# Mutational analysis of an antibody Fv against a DUF2922 protein

The surface covered by this antibody Fv runs from a β-strand, through a loop, and along one largely nonpolar face of a helix. It belongs to a DUF2922 domain-containing protein from Bacillaceae. Every structure described here, and every judgment about binding, comes from computation rather than experiment.

Target sequence: MTKRLELIFENEMGGNVTLTLDNPVYPANPVVISSAMDSIVAQNVFTSTGGEIKAKKAARIVDRTVEVIDI

Starting design: VH: QVQLVQSGAEVKKPGSSVKVSCKASGYTFTNYDMNWVRQAPGQGLEYLGIIDPKYGETNYNEKFKGRVTITADKSTSTAYMELSSLRSEDTAVYYCARGPYTTKPSLDDGFVWGQGTMVTVSS VL: DVVMTQSPLSLPVTLGQPASISCRSSQSENSFLLFLLLYWFQQRPGQSPRRLIYQASKRYSGVPDRFSGSGSGTDFTLKISRVEAEDVGVYYCMQLLFSPPTFGQGTKLEIK

Here is the predicted structure of the unmutated complex.
Amino acid sequence: MTKRLELIFENEMGGNVTLTLDNPVYPANPVVISSAMDSIVAQNVFTSTGGEIKAKKAARIVDRTVEVIDI
Amino acid sequence: QVQLVQSGAEVKKPGSSVKVSCKASGYTFTNYDMNWVRQAPGQGLEYLGIIDPKYGETNYNEKFKGRVTITADKSTSTAYMELSSLRSEDTAVYYCARGPYTTKPSLDDGFVWGQGTMVTVSS
Amino acid sequence: DVVMTQSPLSLPVTLGQPASISCRSSQSENSFLLFLLLYWFQQRPGQSPRRLIYQASKRYSGVPDRFSGSGSGTDFTLKISRVEAEDVGVYYCMQLLFSPPTFGQGTKLEIK
Repeated sequence: MTKRLELIFENEMGGNVTLTLDNPVYPANPVVISSAMDSIVAQNVFTSTGGEIKAKKAARIVDRTVEVIDI
Repeated sequence: QVQLVQSGAEVKKPGSSVKVSCKASGYTFTNYDMNWVRQAPGQGLEYLGIIDPKYGETNYNEKFKGRVTITADKSTSTAYMELSSLRSEDTAVYYCARGPYTTKPSLDDGFVWGQGTMVTVSS
Repeated sequence: DVVMTQSPLSLPVTLGQPASISCRSSQSENSFLLFLLLYWFQQRPGQSPRRLIYQASKRYSGVPDRFSGSGSGTDFTLKISRVEAEDVGVYYCMQLLFSPPTFGQGTKLEIK
């Protein structure tokens, strides 16, 4: 029952940089998420092996469940 | 003009349920989330949950252990909050509040609060 | 849950003097995003809450310019440059980034 928000960016070399936020508010609001990603790109405070974050690419909510099997 | 009008005050016995309505006008009901918040007498604000009225998706504060149910009726632009298994500590003013953002950018994005509904739980 | 801690909880102020209210988040991880979803509300005696500030520092339409918000990371501040009689009430910060949304305890502003 743990949701994660994944913010996916493209770095200068074309690789993906993913920032993860645990336990985000949902339902997800795409306007809010897009604005947050734009702010992250504008601040330009993150670097990666492939350079600085260049552009926002995608956002997704990842929901994960675990079923314990009695053995 | 954006307006949220809530149903009237209620007096309830412990163990019963209450359902508060919140009728929205002055905006497109399905474009904004609807939140529910309560305030016990002399206390601060406590978040209950949210509904996306377009798709009916909800999320609830775990503190209420499934006692809260939030629904929306698109045809009447009305949101509902139902709290079951009432206890004396559920005595509070219950507010609906339209969320701060639409599904599209808007200059008038912001919270709008209903007038509040007093729910008193007593023997 | 993320705890939003306000200080002071009681704030007596002389008319015309400035007032300052702080709000601090218990969650430091990813707090650089918190300002985007940090709100301030005013609740006058006997009324429902009223919106004041969004995105930590932006005033809603109709809010007097004597109200200002600032802050980043985990620390935020609401200031009233010159307190007027109509400013009496309780002020709440709220975060809408982490589930569930949470409010500060409130700061009661009174004229002394």

Binder residues are marked HC for the heavy chain or LC for the light chain, and numbering is sequential along each chain. In the starting model, LC F32, L33, L36 and L37 of CDR-L1 lie against the target's helix, while CDR-L3 follows the strand and loop from target L21 to V25. CDR-H2 meets target Y26 and P27, and CDR-H3 reaches target V32. Each mutant is made from, and compared with, the working design, meaning the best design so far.

(1) LC F35L shrinks a CDR-L1 phenylalanine that only grazes target S39 and Q43. The mutation is predicted to be tolerated, but brings no gain and is not kept. The mutant cannot be placed reliably on the target, so its contacts are unknown. The ring probably contributes little at this stage.

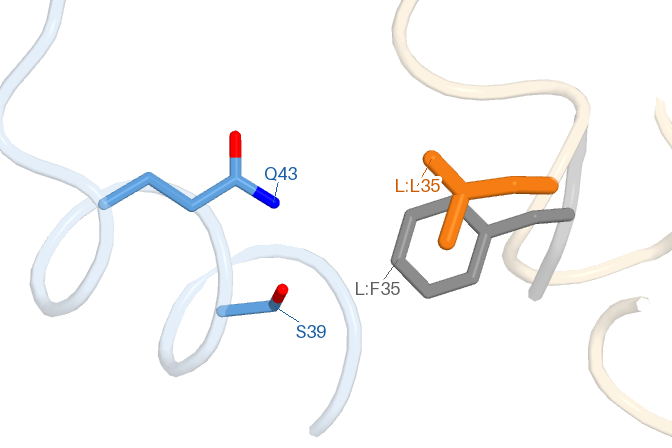
LC F35L near target S39 and Q43, with the old side chain in gray, the new one in orange and target residues in blue. The close-ups each come from a single predicted structure, whose polar contacts are dashed; the description keeps to bonds found in a majority of the models.

(2) HC N59R puts a long, positively charged side chain in place of a CDR-H2 asparagine that rests against target Y26 and hydrogen-bonds to its backbone. The mutant ranks lower and is set aside. Its binding geometry is uncertain, but arginine may be too long to reproduce this close polar contact, and its charge may be awkward to accommodate.

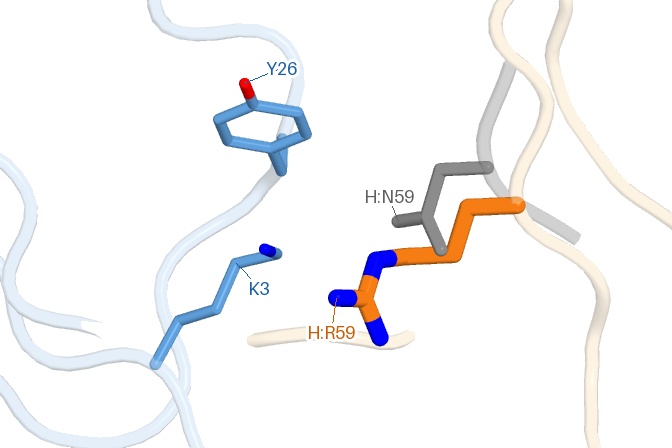
HC N59R with target K3 and Y26.

(3) LC S99L alters a CDR-L3 serine that lies against target N23 and hydrogen-bonds to it through the binder's main chain, including a backbone-to-backbone link. The modelled interface deteriorates, so serine stays. No dependable structure emerges for the mutant. A larger side chain could plausibly disturb the close approach that these bonds require.

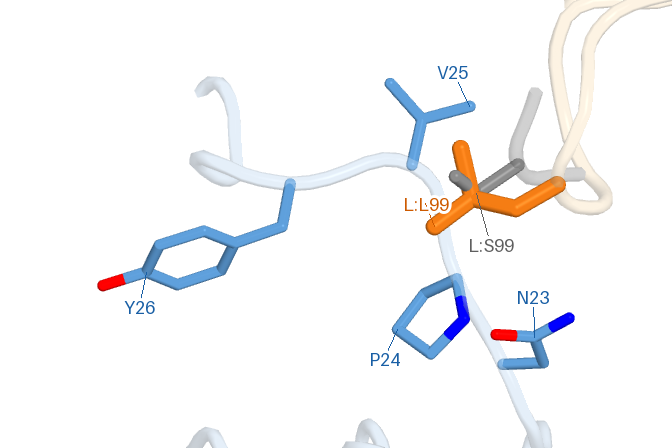
LC S99L beside target N23, P24, V25 and Y26.

(4) LC S99P replaces the same serine, the partner of target N23, with proline. This mutant also comes out behind in the prediction and is dropped. Its contacts are unresolved, but chemistry suggests a reason: proline lacks an amide hydrogen and restricts the backbone, and either property could upset main-chain pairing.

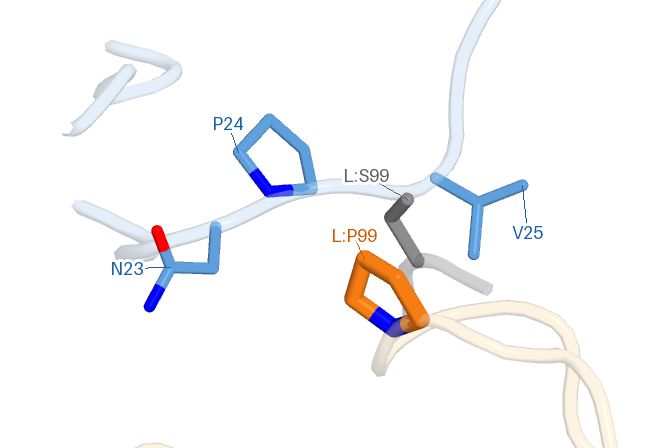
LC S99P beside target N23, P24 and V25.

(5) HC P100M changes a CDR-H3 proline that has no consistent contact with the target. The mutation is predicted to be damaging and is not kept. The model gives no trustworthy placement, so contacts do not explain the result. Proline's rigidity may help to shape the loop.

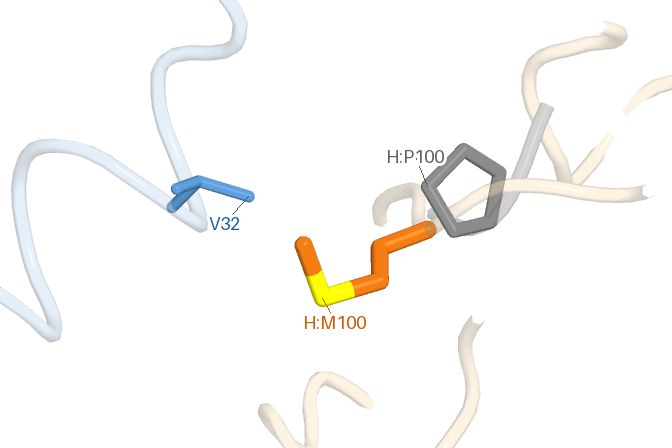
HC P100M near target V32.

(6) HC N59M exchanges the asparagine bonded to the backbone of target Y26 for a flexible, nonpolar residue. The mutant ranks about level with the working design, which stays as it is. Methionine cannot make the same hydrogen bond, but its unbranched chain may adapt well enough to compensate. Without a reliable structure, this remains conjecture.

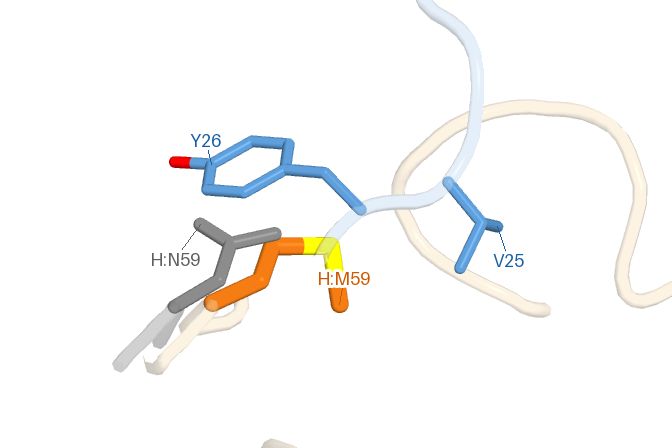
HC N59M with target V25 and Y26.

(7) HC P105Y introduces an aromatic ring at a CDR-H3 proline that just brushes target V31. The change is expected to reduce affinity, and proline is retained. Where the tyrosine would sit is unclear. Either its bulk or the loss of a backbone constraint could be responsible.

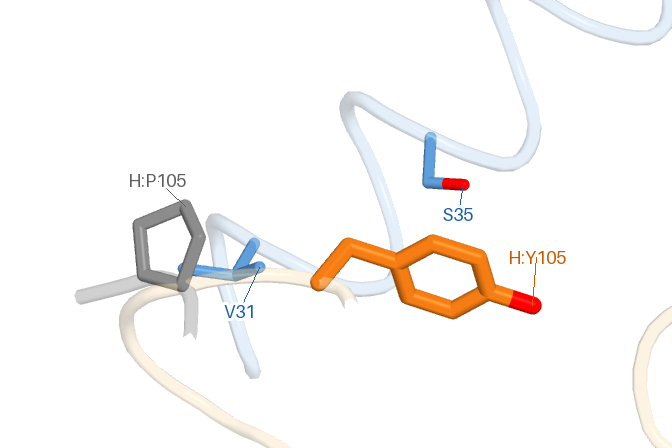
HC P105Y near target V31 and S35.

(8) HC N59F places phenylalanine where asparagine contacts target Y26 and bonds to its backbone. The mutant ranks lower and is discarded. Its contacts cannot be assigned with confidence. Like methionine, phenylalanine gives up the polar group, but a rigid ring may have fewer ways to fit the space.

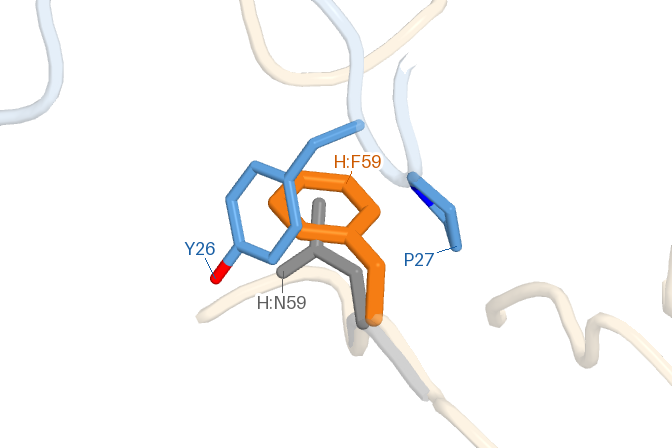
HC N59F, laid onto the working design's pose, with target Y26 and P27.

(9) HC E57Y replaces a CDR-H2 glutamate that leans on target P27. The modelled interface deteriorates, leaving the starting sequence as the working design. Aromatic rings often stack well against proline, but no reliable arrangement is found here, and the cause of the loss remains open.

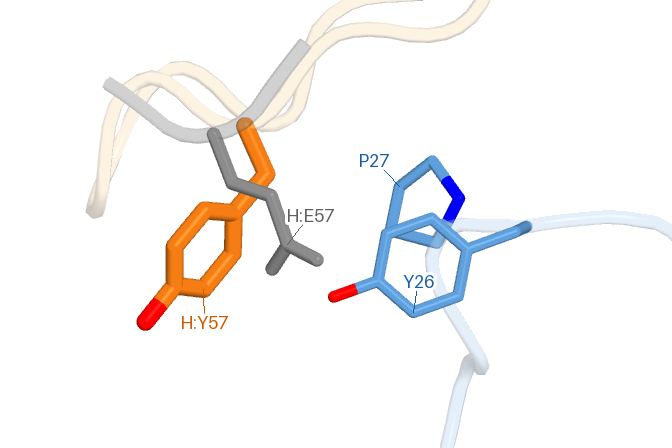
HC E57Y with target Y26 and P27.

(10) HC Y101S removes a CDR-H3 ring that sits against target V32, leaving a small polar side chain. The mutant comes out far ahead in the prediction and becomes the working design. The backbones of HC S101 and P100 now both hydrogen-bond to target N29. HC P100 also takes over the contact with target V32, and HC T102 settles against N29. Because the new bonds come from the main chain, the likely benefit is the removal of bulk that held the loop away from the target.

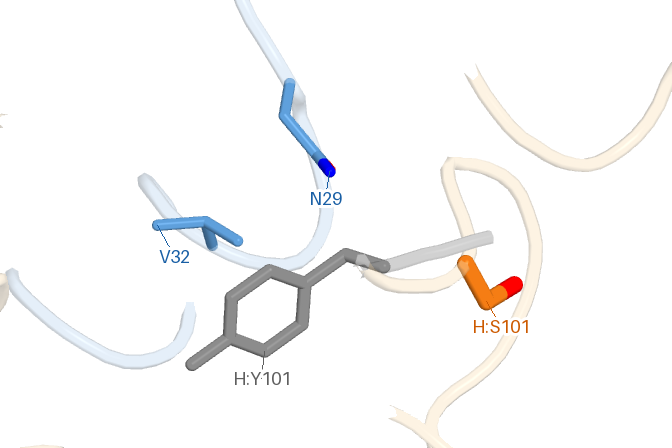
HC Y101S with target N29 and V32.

(11) LC L33M lengthens a CDR-L1 side chain that contacts target I40. The modelled interface is essentially unchanged in quality, and leucine stays. Methionine keeps target I40 and reaches target L7, while LC F32 picks up target L19. The extra contacts may be offset by the cost of ordering a more flexible side chain.

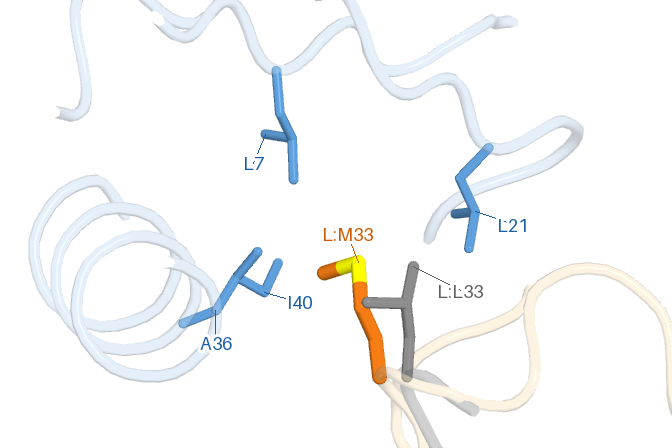
LC L33M among target L7, L21, A36 and I40.

(12) LC L37F enlarges a CDR-L1 leucine that touches target V32. The mutation is predicted to be advantageous and joins HC Y101S in the working design. The ring spans target V32, I33 and A36, and LC F32 gains target L19, although HC T102 loses touch with target N29 and LC N30 with target L21. Broader coverage of the helix is the probable benefit, since a small alanine flanked by larger nonpolar residues leaves room for a ring.

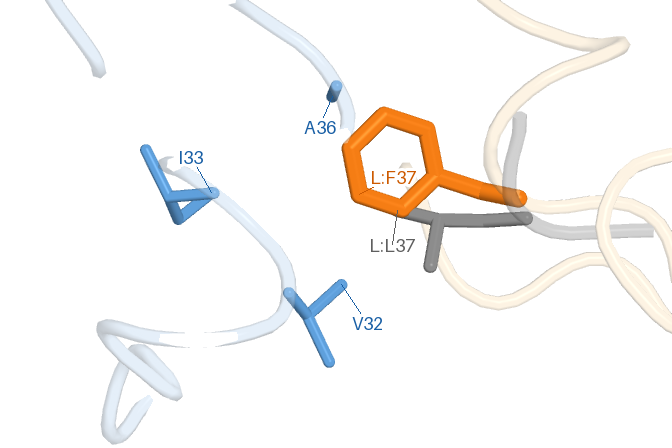
LC L37F against target V32, I33 and A36.

(13) LC L97W puts tryptophan at a CDR-L3 leucine that rests on target L21 and shares a backbone-to-backbone hydrogen bond with target V25. The modelled interface deteriorates sharply, and the mutant is dropped. Tryptophan retains target L21 and reaches L5, while HC I50 and T102 gain contacts with target P27 and N29, respectively. The bond to V25, however, is lost. Accommodating the indole probably displaces the main chain, at a cost that the added contacts do not repay.

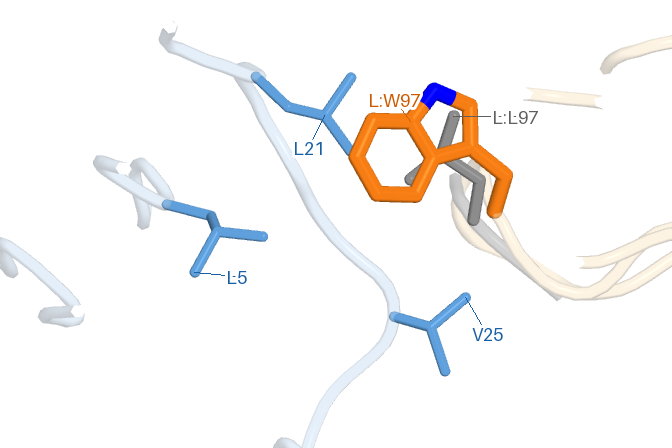
LC L97W with target L5, L21 and V25.

(14) LC S99I brings a β-branched side chain to the serine whose backbone bonds to target N23. This mutant ranks lower and is not carried forward. Isoleucine still touches N23 and keeps the backbone-to-backbone link, but the other hydrogen bond disappears. New contacts with target Y26, and between HC T102 and target P30, do not compensate. Together with the leucine and proline results, this suggests that the small serine allows a better backbone fit.

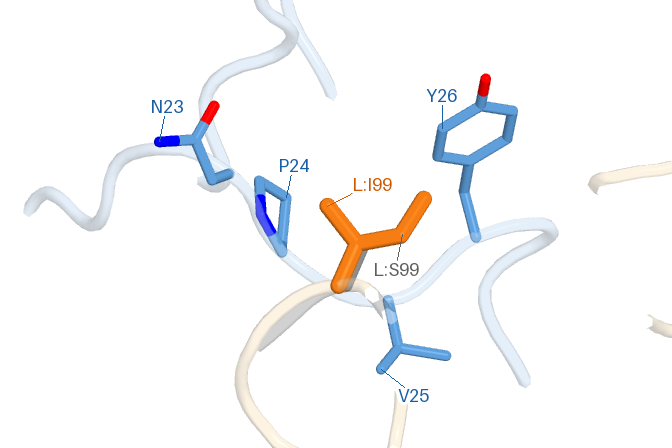
LC S99I beside target N23, P24, V25 and Y26.

(15) HC S106L substitutes leucine for a CDR-H3 serine in marginal contact with target V31. The mutation is expected to reduce affinity greatly, so serine is retained. Leucine finds no persistent partner on the target, and the contacts do not account for so large a loss. An effect on the loop's own conformation is possible.

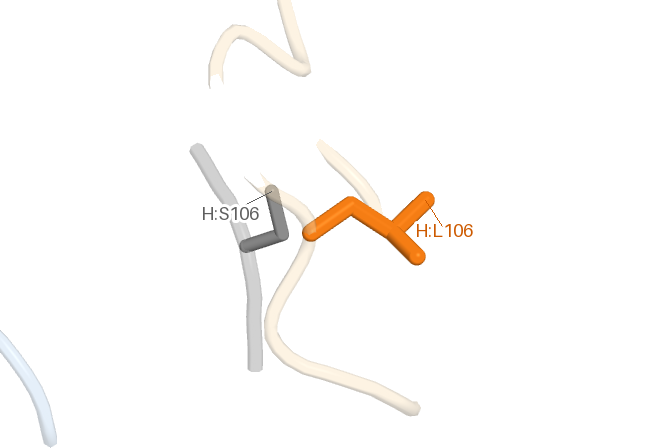
HC S106L, with no target residue close enough to be drawn.

(16) HC I50Y enlarges a CDR-H2 isoleucine that, in the working design, only skims target Y26 and P27. The mutant comes out far behind in the prediction and is set aside. Tyrosine contacts target V25, Y26 and P27 and hydrogen-bonds to the backbone of the latter two. LC N30 regains target L21, while HC E57 loses target P27. These contacts look favorable on balance and do not explain the outcome, though the ring may crowd the surrounding interface.

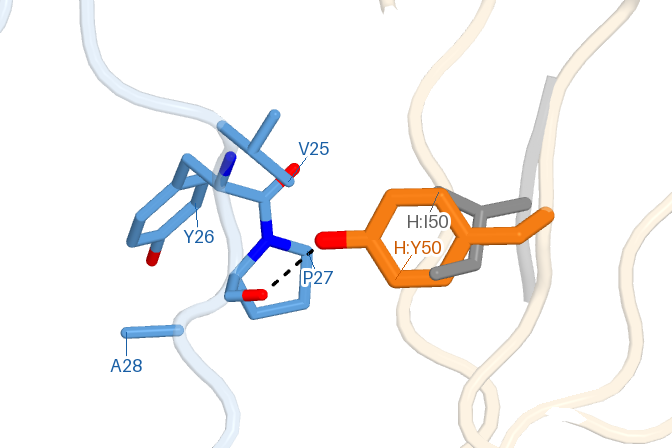
HC I50Y with target V25, Y26, P27 and A28.

(17) HC N59I swaps the asparagine that touches and hydrogen-bonds to target Y26 for a nonpolar residue of similar size. The change is predicted to be severely damaging and is not kept. Isoleucine still lies against Y26, but the bond to its backbone is gone. That loss is unlikely to be the whole explanation, because methionine is tolerated in the starting design. A stiff, β-branched residue may adapt less well, or the bond may matter more in the present working design.

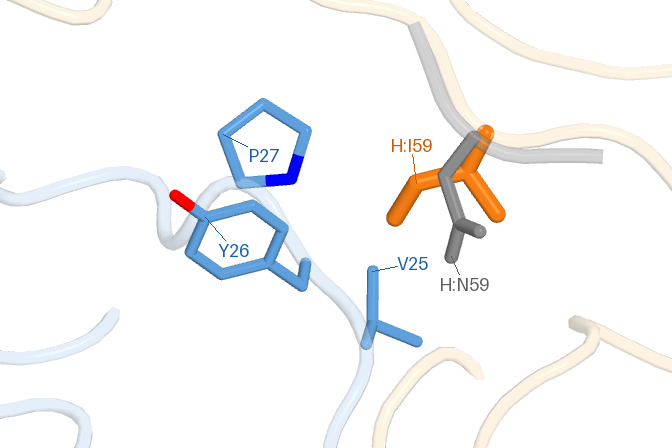
HC N59I with target V25, Y26 and P27.

(18) HC E57F replaces the glutamate that now hydrogen-bonds to target Y26 and lies against both Y26 and P27. The mutant ranks about the same, and the working design is unchanged. Phenylalanine makes no lasting target contact, which suggests that the glutamate's interactions bring little net benefit. The contacts do not reveal why tyrosine fares worse at this position in the starting design.

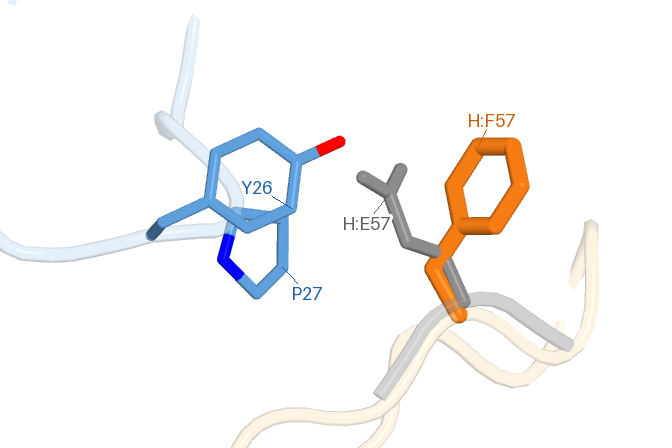
HC E57F near target Y26 and P27.

The best design overall carries HC Y101S and LC L37F. It ranks far higher than the starting design, and its interface is predicted with moderate confidence.

Final design: VH: QVQLVQSGAEVKKPGSSVKVSCKASGYTFTNYDMNWVRQAPGQGLEYLGIIDPKYGETNYNEKFKGRVTITADKSTSTAYMELSSLRSEDTAVYYCARGPSTTKPSLDDGFVWGQGTMVTVSS VL: DVVMTQSPLSLPVTLGQPASISCRSSQSENSFLLFLFLYWFQQRPGQSPRRLIYQASKRYSGVPDRFSGSGSGTDFTLKISRVEAEDVGVYYCMQLLFSPPTFGQGTKLEIK

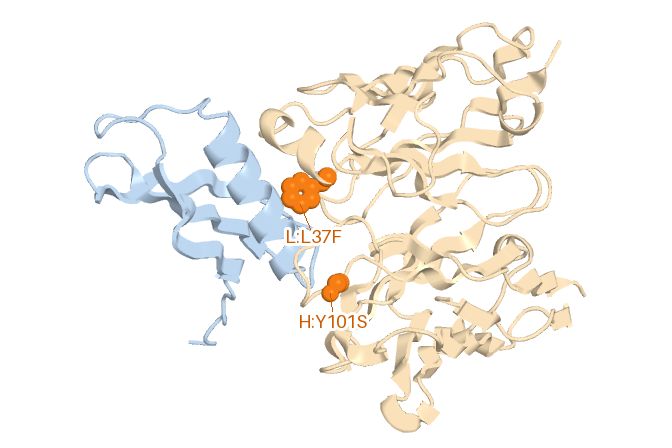
The final complex, with the target in pale blue, the binder in pale orange, and the side chains introduced by HC Y101S and LC L37F as orange spheres.

On the target's helix, the predictions favor a broad nonpolar cover. Phenylalanine is preferred to leucine at LC 37, over target V32, I33 and A36. LC L33 and L36 continue the cover to target I40, LC F32 extends it to target L19 and F46, and HC L107 lies over target V31, V32 and S35.

Along the strand and loop, the predictions favor side chains that let backbone hydrogen bonds form. Serine at HC 101 allows CDR-H3 to reach target N29, leucine at LC 97 preserves the pairing with target V25, and serine at LC 99 suits target N23. Asparagine at HC 59 bonds to the backbone of target Y26, and none of the replacements tried ranks above it.

The changes to avoid are added bulk at HC 50, HC 106, LC 97 and LC 99, proline at LC 99, and arginine, phenylalanine or isoleucine at HC 59. The prolines at HC 100 and 105 also appear worth keeping. LC 33, LC 35 and HC 57 each tolerate a substitution without predicted gain. On this surface, the models favor a close backbone fit, and a larger side chain seldom pays merely by touching more of the target.